The target is synaptotagmin, a calcium sensor of vesicle fusion. The site lies on two helical segments and their neighbouring loops, where hydrophobic side chains mix with polar and charged groups.

Target sequence: MIKADPYVKIHLMQNGKRLKKKKTTIKKNTLNPYYNESFSFEVPFEQIQKVQVVVTVLDYDKIGKNDAIGKVFVGYNSTGAELRHWSDMLANPRRPIAQWHTLQVEEEVDAMLAVKK

The binder is an antibody Fv that begins as: VH: DVQLQESGPSLVKPSQTLSLTCSVTGDSFIGSLYSWIRKFPGNRLEYMGYVTYFGQTNYNPSLKSRISITRDTSKNQYYLDLNSVTTEDTATYYCANLVFDYWGQGTLVTVSA VL: DIVLTQSPATLSVTPGNSVSLSCRASQSVRTDLHWYQQKSHESPRLLIKYASERMSGIPSRFSGSGSGTDFTLSINSVETEDFGMYFCQQDGSPPFTFGGGTKLEIK

Computed backbone of the complex, before any changes:
Amino acid sequence: MIKADPYVKIHLMQNGKRLKKKKTTIKKNTLNPYYNESFSFEVPFEQIQKVQVVVTVLDYDKIGKNDAIGKVFVGYNSTGAELRHWSDMLANPRRPIAQWHTLQVEEEVDAMLAVKK
Amino acid sequence: DVQLQESGPSLVKPSQTLSLTCSVTGDSFIGSLYSWIRKFPGNRLEYMGYVTYFGQTNYNPSLKSRISITRDTSKNQYYLDLNSVTTEDTATYYCANLVFDYWGQGTLVTVSA
Amino acid sequence: DIVLTQSPATLSVTPGNSVSLSCRASQSVRTDLHWYQQKSHESPRLLIKYASERMSGIPSRFSGSGSGTDFTLSINSVETEDFGMYFCQQDGSPPFTFGGGTKLEIK
């Protein structure tokens, strides 16, 4: 039987530096977790196009390292649906914008986050 | 709604700089990505690049040595400069907002001696 | 650069019949693939975003499907106003690229 104890980490990043970290509660023994949690980040107006919000879904393992199930980021240097979500959010202040995102392999996302101009 | 309109010369000589303006009307928002796309004779479309409200740019690498996209947020205008043009730069040039939801009407630029 | 290959180059159809247009990517673009219509002397018009999401105001006879590398635009019961060029475009991997287009013409 496949078991997972998923949780979500959210990092606010700029220039490869983790500025803030948030995480959800851990859902035990599920492949279909539901979180109804919200987090806020304060970003100066002049920096909003320079930051990234990185979402990592992990499987909690209290004995070993937690493995990433998948990862995605919005903001600076993103593409596709991730870029559109960031743009729509900035275009619609004080309105919630919901978007589906497909998690990618952690190593591929980390390579994208490391790419410089 | 957002409306975009290209303006600039229709004829440019080889080796000169092609300069175009995109005027944006309607709601302007800081999340917008203002892009330039061109269509060659023969119906091939090429993404050229974009600029953000804060002046950050993303260019097609094939053009990176020749292209500059800038903006004047007080005028709601965005600009294309393409240096050292040749006849192969003859195309219809479009400005577009976001990932191509809104397009200008296009302007044909002919590069000819 | 991700190459988008559209086929066929030209598709002749009698109004009322249905067609499918193909777009194949050289690498996976997930669902970051979009379809445009362009008629003579007009700007491109976005029909379908994210492979399958029809834009507001686009007739229900247009639909899109696929993910990864193989994508299809379908037009059920083609109408005379549908002829023109159709382009696919990806924004999953920079630089953003367009397909070479399919010309839909009325037989």

All structures and binding outcomes here come from computation, and none from measurement. Numbering runs sequentially along each chain. Binder residues are labelled heavy or light, and unlabelled residues belong to the target. Each round mutates the incumbent, the best design so far.

Round 1 makes heavy L33Q in CDR-H1, and the predicted hold is neither firmer nor looser. Leucine rests against Leu83, whereas glutamine only grazes Gln49, Trp86, Ser87 and Leu90. Hydrogen bonds elsewhere are both lost and gained, perhaps in balance. The starting design stays.

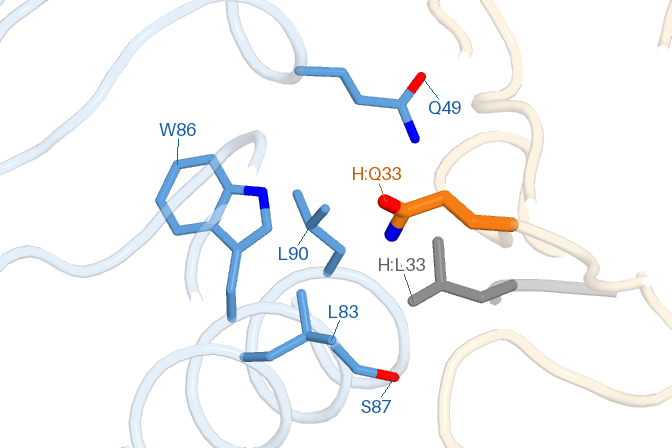
Heavy L33Q, with the old side chain gray, the new one orange, and target Gln49, Leu83, Trp86, Ser87 and Leu90 blue. In every panel, a dashed line is a polar contact in that particular model; the description keeps to bonds found in a majority of the models.

Under heavy G31N, in round 2, predicted affinity rises. Glycine's backbone hydrogen bond to Ser87 gives way to backbone and side-chain bonds to Gln49, plus packing against Leu90. The pose shifts, taking heavy Leu33 from Leu83 to Trp86 and Leu90. This arrangement may suit the present background, and the variant becomes the incumbent.

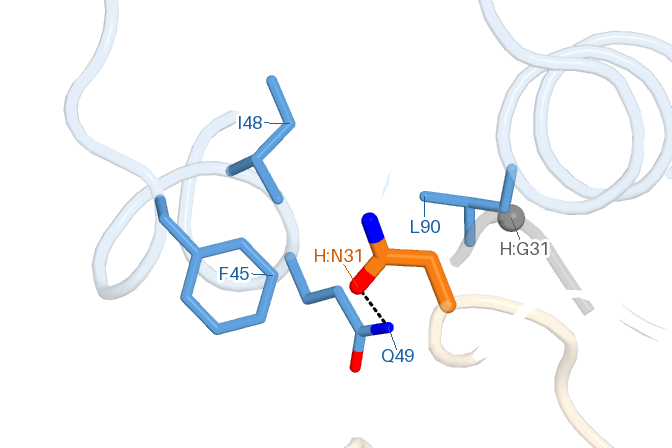
Heavy G31N near target Phe45, Gln49 and Leu90, with the old binder laid onto the new pose.

Round 3 sets heavy I30L + light Y50L + light P94R against the incumbent, and modelled binding is superior. Heavy residue 30 trades a faint contact with Phe45 for one with Gln49. Light Leu50 keeps Ala81 but gives up tyrosine's packing and hydrogen bond with Arg84. The long light Arg94 reaches Asn77, where proline only brushed Thr79. No mutation can be credited alone, and all three are carried forward.

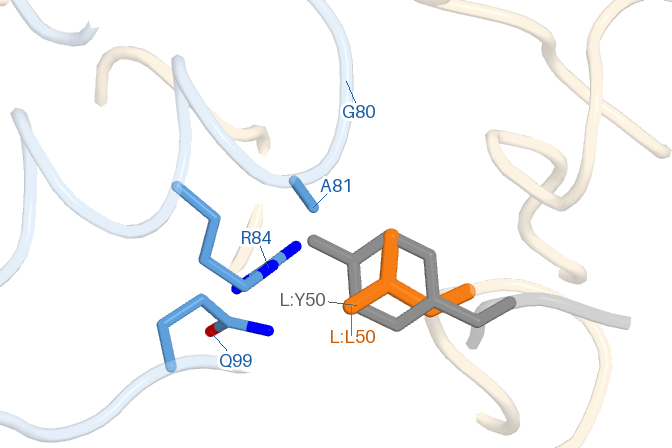
Light Y50L beside target Gly80, Ala81, Arg84 and Gln99.

Taking on heavy T52S in round 4 brings no predicted change in binding. In CDR-H2, threonine's packing against Gln49 and Tyr76 is replaced by a serine hydrogen bond to Gln49, which may offset the missing methyl group. Threonine stays.

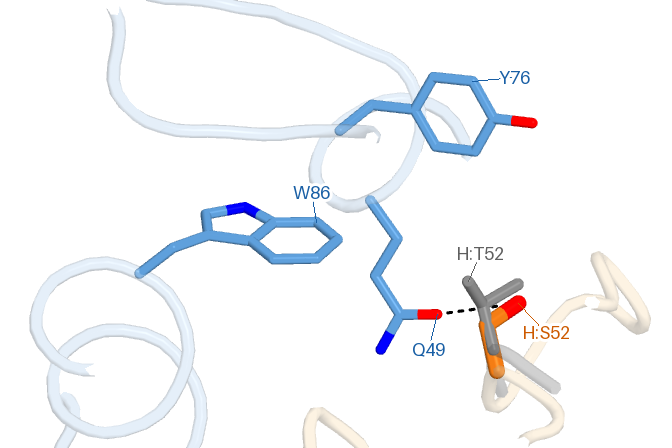
Heavy T52S beside target Gln49, Tyr76 and Trp86.

After light G92A, in round 5, computed affinity matches the incumbent's. This CDR-L3 residue bonds to Thr79 through its backbone, which alanine can do too. Glycine is retained.

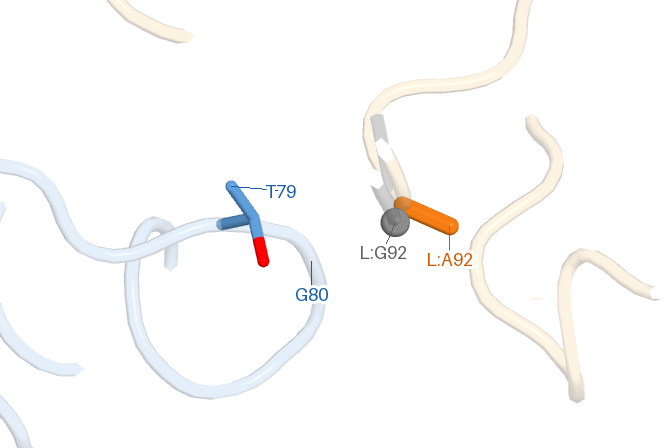
Light G92A beside target Thr79 and Gly80.

Round 6, light L50F, is predicted to be on par with the incumbent. The ring extends this CDR-L2 contact from Ala81 to Gly80 and Arg84. However, light Arg30 loses its salt bridge to Glu82 and light Asp32 its bond to Ala81, possibly cancelling the extra packing. Leucine stays.

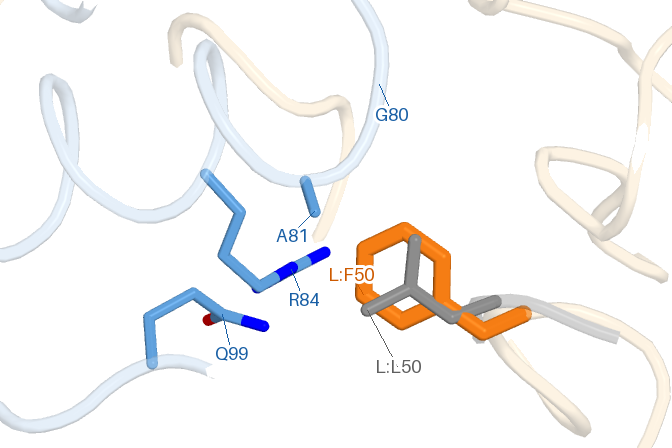
Light L50F beside target Gly80, Ala81 and Arg84.

Round 7 combines heavy T52Y + light L50T + light F96Y, and the predicted hold is looser. Heavy Tyr52 keeps threonine's packing and adds a bond to the Asn77 backbone. Light Thr50 leaves Ala81, and light Tyr96 exchanges packing against Leu83 for a hydrogen bond to Thr79. Heavy Leu33 also loses Trp86 and Leu90. New polar contacts seem not to repay the lost nonpolar ones, and the set is dropped.

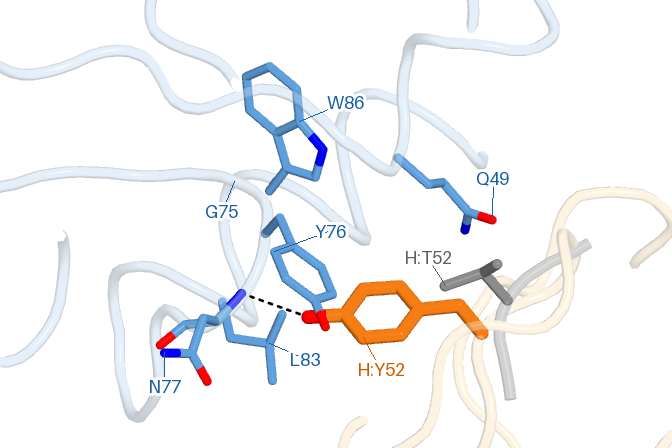
Heavy T52Y beside target Gln49, Tyr76 and Asn77.

Under heavy T57L, in round 8, modelled affinity does not move. Both residues bond to Tyr76 through the backbone, so the side chain probably matters little. The incumbent stands.

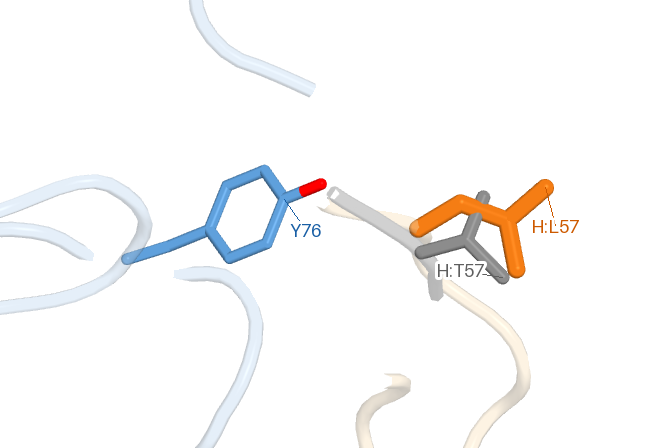
Heavy T57L beside target Tyr76.

Round 9 compares light D32E + D91P + F96I with the incumbent, and predicted binding is far inferior. Beforehand, light Asp32 bonds to the Ala81 backbone, light Asp91 pairs backbone to backbone with Gly80, and light Phe96 lies against Leu83. The variant cannot be placed reliably, so its contacts are unknown. Proline lacks an amide hydrogen and constrains the loop, which could disturb the Gly80 pairing, but any of the three mutations may contribute. None is kept.

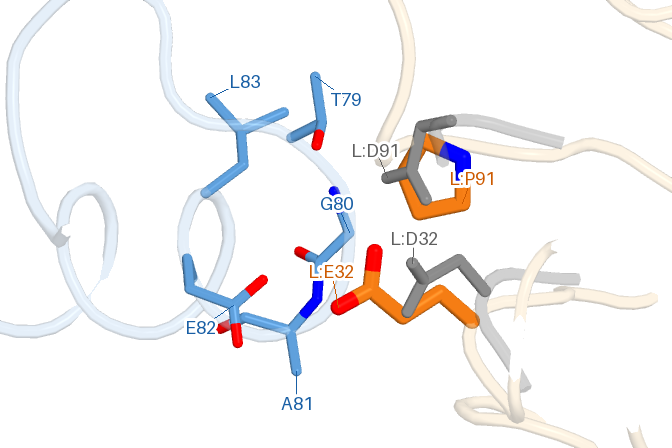
Light D32E + D91P near target Thr79 to Leu83, with the variant laid onto the earlier design's pose.

Adopting heavy L98F in round 10 would leave predicted binding unchanged. This CDR-H3 leucine nestles against Leu83, Trp86 and Ser87, while phenylalanine only skims Arg84. Compensation may come from heavy Leu33 meeting Leu83 and light His34 bonding to Arg84. Leucine remains.

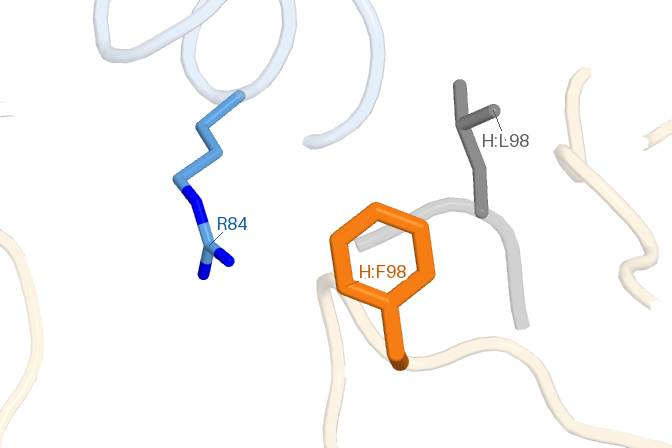
Heavy L98F near target Arg84, with the old binder laid onto the new pose.

After heavy L98W, in round 11, computed affinity is again level. Tryptophan likewise surrenders leucine's packing and hardly reaches Arg84. The pose shifts, and heavy Thr52 and heavy Gln56 gain bonds to Gln49, perhaps making up the difference. The mutation is set aside.

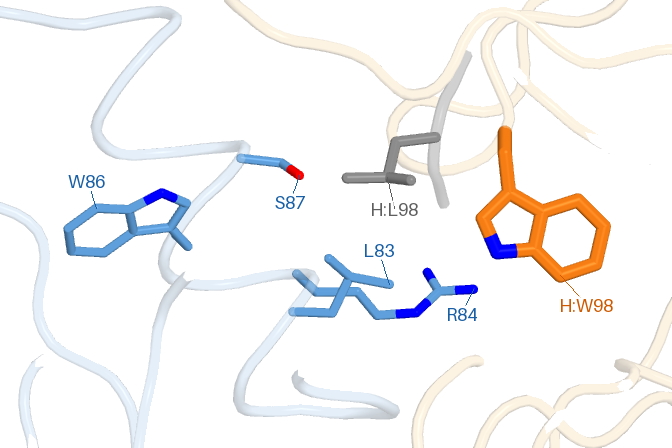
Heavy L98W near target Leu83, Arg84, Trp86 and Ser87.

Round 12, heavy L30I + N31G + S32G, is expected to bind about as well as the incumbent. Heavy Ile30 settles against Phe45, heavy Gly31 retains only traces of asparagine's contacts with Gln49 and Leu90, and heavy Gly32 loses a marginal contact with Ala91. Gains and losses appear to balance, and the incumbent stays.

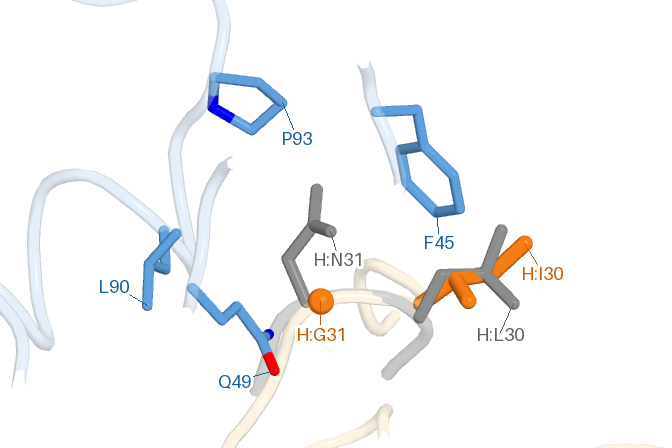
Heavy L30I + N31G near target Phe45, Gln49, Leu90 and Pro93.

Round 13 makes heavy N31G alone, and the predicted hold is firmer. Glycine gives up Gln49 and Leu90 and recovers its backbone bond to Ser87. As the pose shifts, heavy Leu33 returns to Leu83 and heavy Gln56 bonds to the Gln49 backbone. This reverses round 2, so the preference here probably depends on the mutations acquired in round 3. The variant becomes the incumbent.

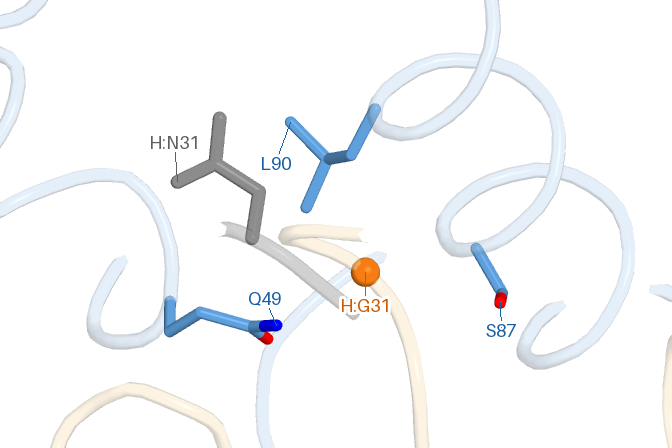
Heavy N31G near target Gln49, Ser87 and Leu90, with the old binder laid onto the new pose.

Under heavy Y53F + heavy L98F + light L50Y, in round 14, predicted affinity falls. Heavy residue 53 loses a faint contact with Phe45, heavy residue 98 still only grazes Arg84, and light Tyr50 adds packing against Arg84. Heavy Leu30 and heavy Gln56 both lose hydrogen bonds with Gln49, a plausible cost that cannot be traced to one mutation. The set is discarded.

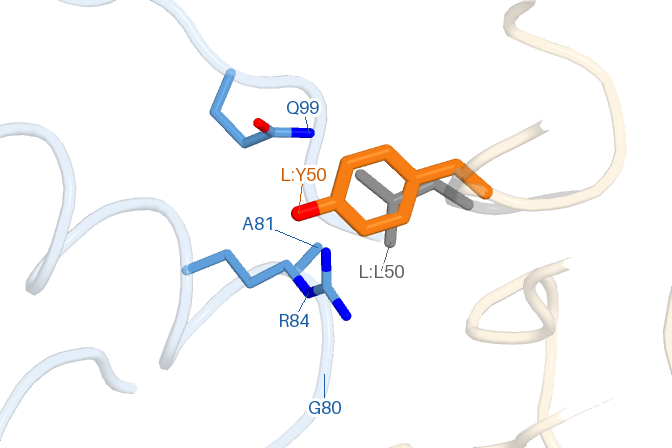
Light L50Y beside target Gly80, Ala81 and Arg84.

Round 15 sets heavy L30V + light D91L + light S93N against the incumbent, and modelled binding is inferior. The shorter heavy Val30 loses Leu90 and the Gln49 bond and scarcely reaches Phe45. Light Leu91 keeps the backbone pairing with Gly80 but cannot form aspartate's salt bridge to Arg84. Light residue 93 makes no lasting contact in either form. Lost packing, lost charge pairing or the accompanying change of pose could be responsible, and the incumbent stands.

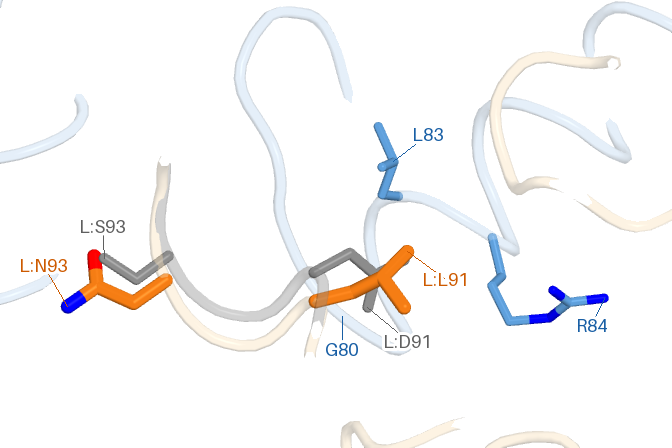
Light D91L + S93N near target Gly80, Leu83 and Arg84.

Taking on heavy F54W in round 16 produces no predicted change in binding. Phenylalanine covers Phe45, Glu46 and Gln49, while tryptophan covers Phe45, Ile48, Gln49 and Leu90 and bonds to the Phe45 backbone. Heavy Leu30 and heavy Gln56 lose their Gln49 bonds, which may cancel the benefit. Phenylalanine stays.

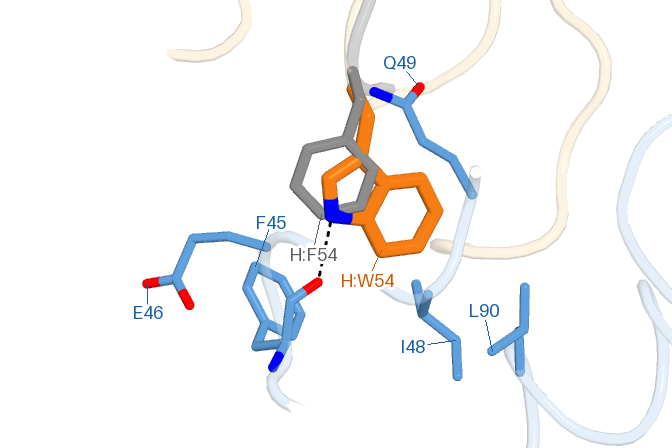
Heavy F54W beside target Phe45, Glu46, Ile48, Gln49 and Leu90.

After light F96W, in round 17, predicted affinity is at parity with the incumbent's. Either ring leans on Leu83, and the larger finds no new partner. The mutation is not kept.

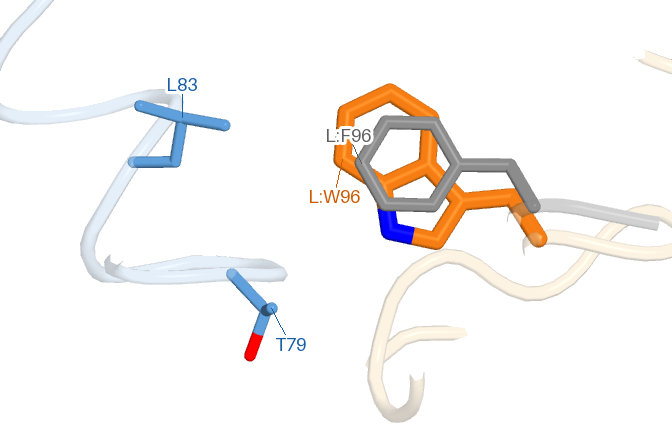
Light F96W beside target Thr79 and Leu83.

The best design overall comes from round 13: VH: DVQLQESGPSLVKPSQTLSLTCSVTGDSFLGSLYSWIRKFPGNRLEYMGYVTYFGQTNYNPSLKSRISITRDTSKNQYYLDLNSVTTEDTATYYCANLVFDYWGQGTLVTVSA VL: DIVLTQSPATLSVTPGNSVSLSCRASQSVRTDLHWYQQKSHESPRLLIKLASERMSGIPSRFSGSGSGTDFTLSINSVETEDFGMYFCQQDGSRPFTFGGGTKLEIK

It differs from the start by heavy I30L + light Y50L + light P94R and is predicted to bind far better, with a confidently modelled interface.

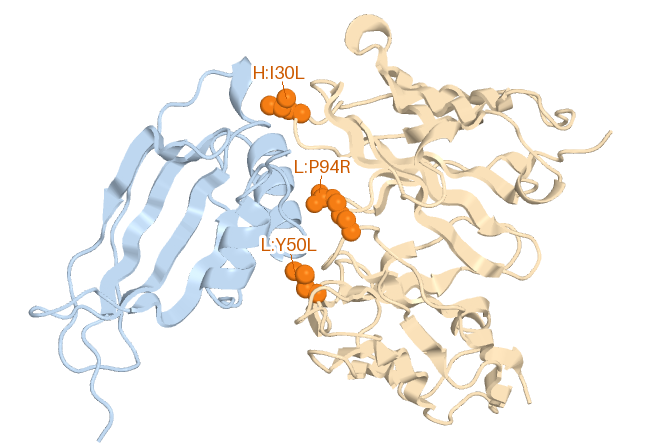
The final complex, with the target pale blue, the binder pale orange and side chains that differ from the start as orange spheres.

On the heavy chain, the predictions favor hydrophobic side chains against the helices: heavy Leu30 and an aromatic heavy residue 54 at Phe45, heavy Leu33 at Leu83, and heavy Phe29, heavy Val99 and heavy Phe100 along the stretch from Arg84 to Ala91. In this background they prefer glycine at heavy 31, bonded to Ser87, with heavy Leu30 and heavy Gln56 bonded to Gln49.

On the light chain, they favor leucine at 50 against Ala81 and arginine at 94 along Asn77 to Thr79, although neither gain is isolated. Light Asp91 pairs with Gly80 and Arg84, light Arg30 with Glu82, and light Asp32 with the Ala81 backbone, while phenylalanine or tryptophan at light 96 covers Leu83. Larger rings introduced singly bring no predicted gain. The combinations to avoid are those that trade nonpolar packing for polar contacts, weaken the Gln49 bonds without compensation, or disturb the light chain's fit from Gly80 to Arg84.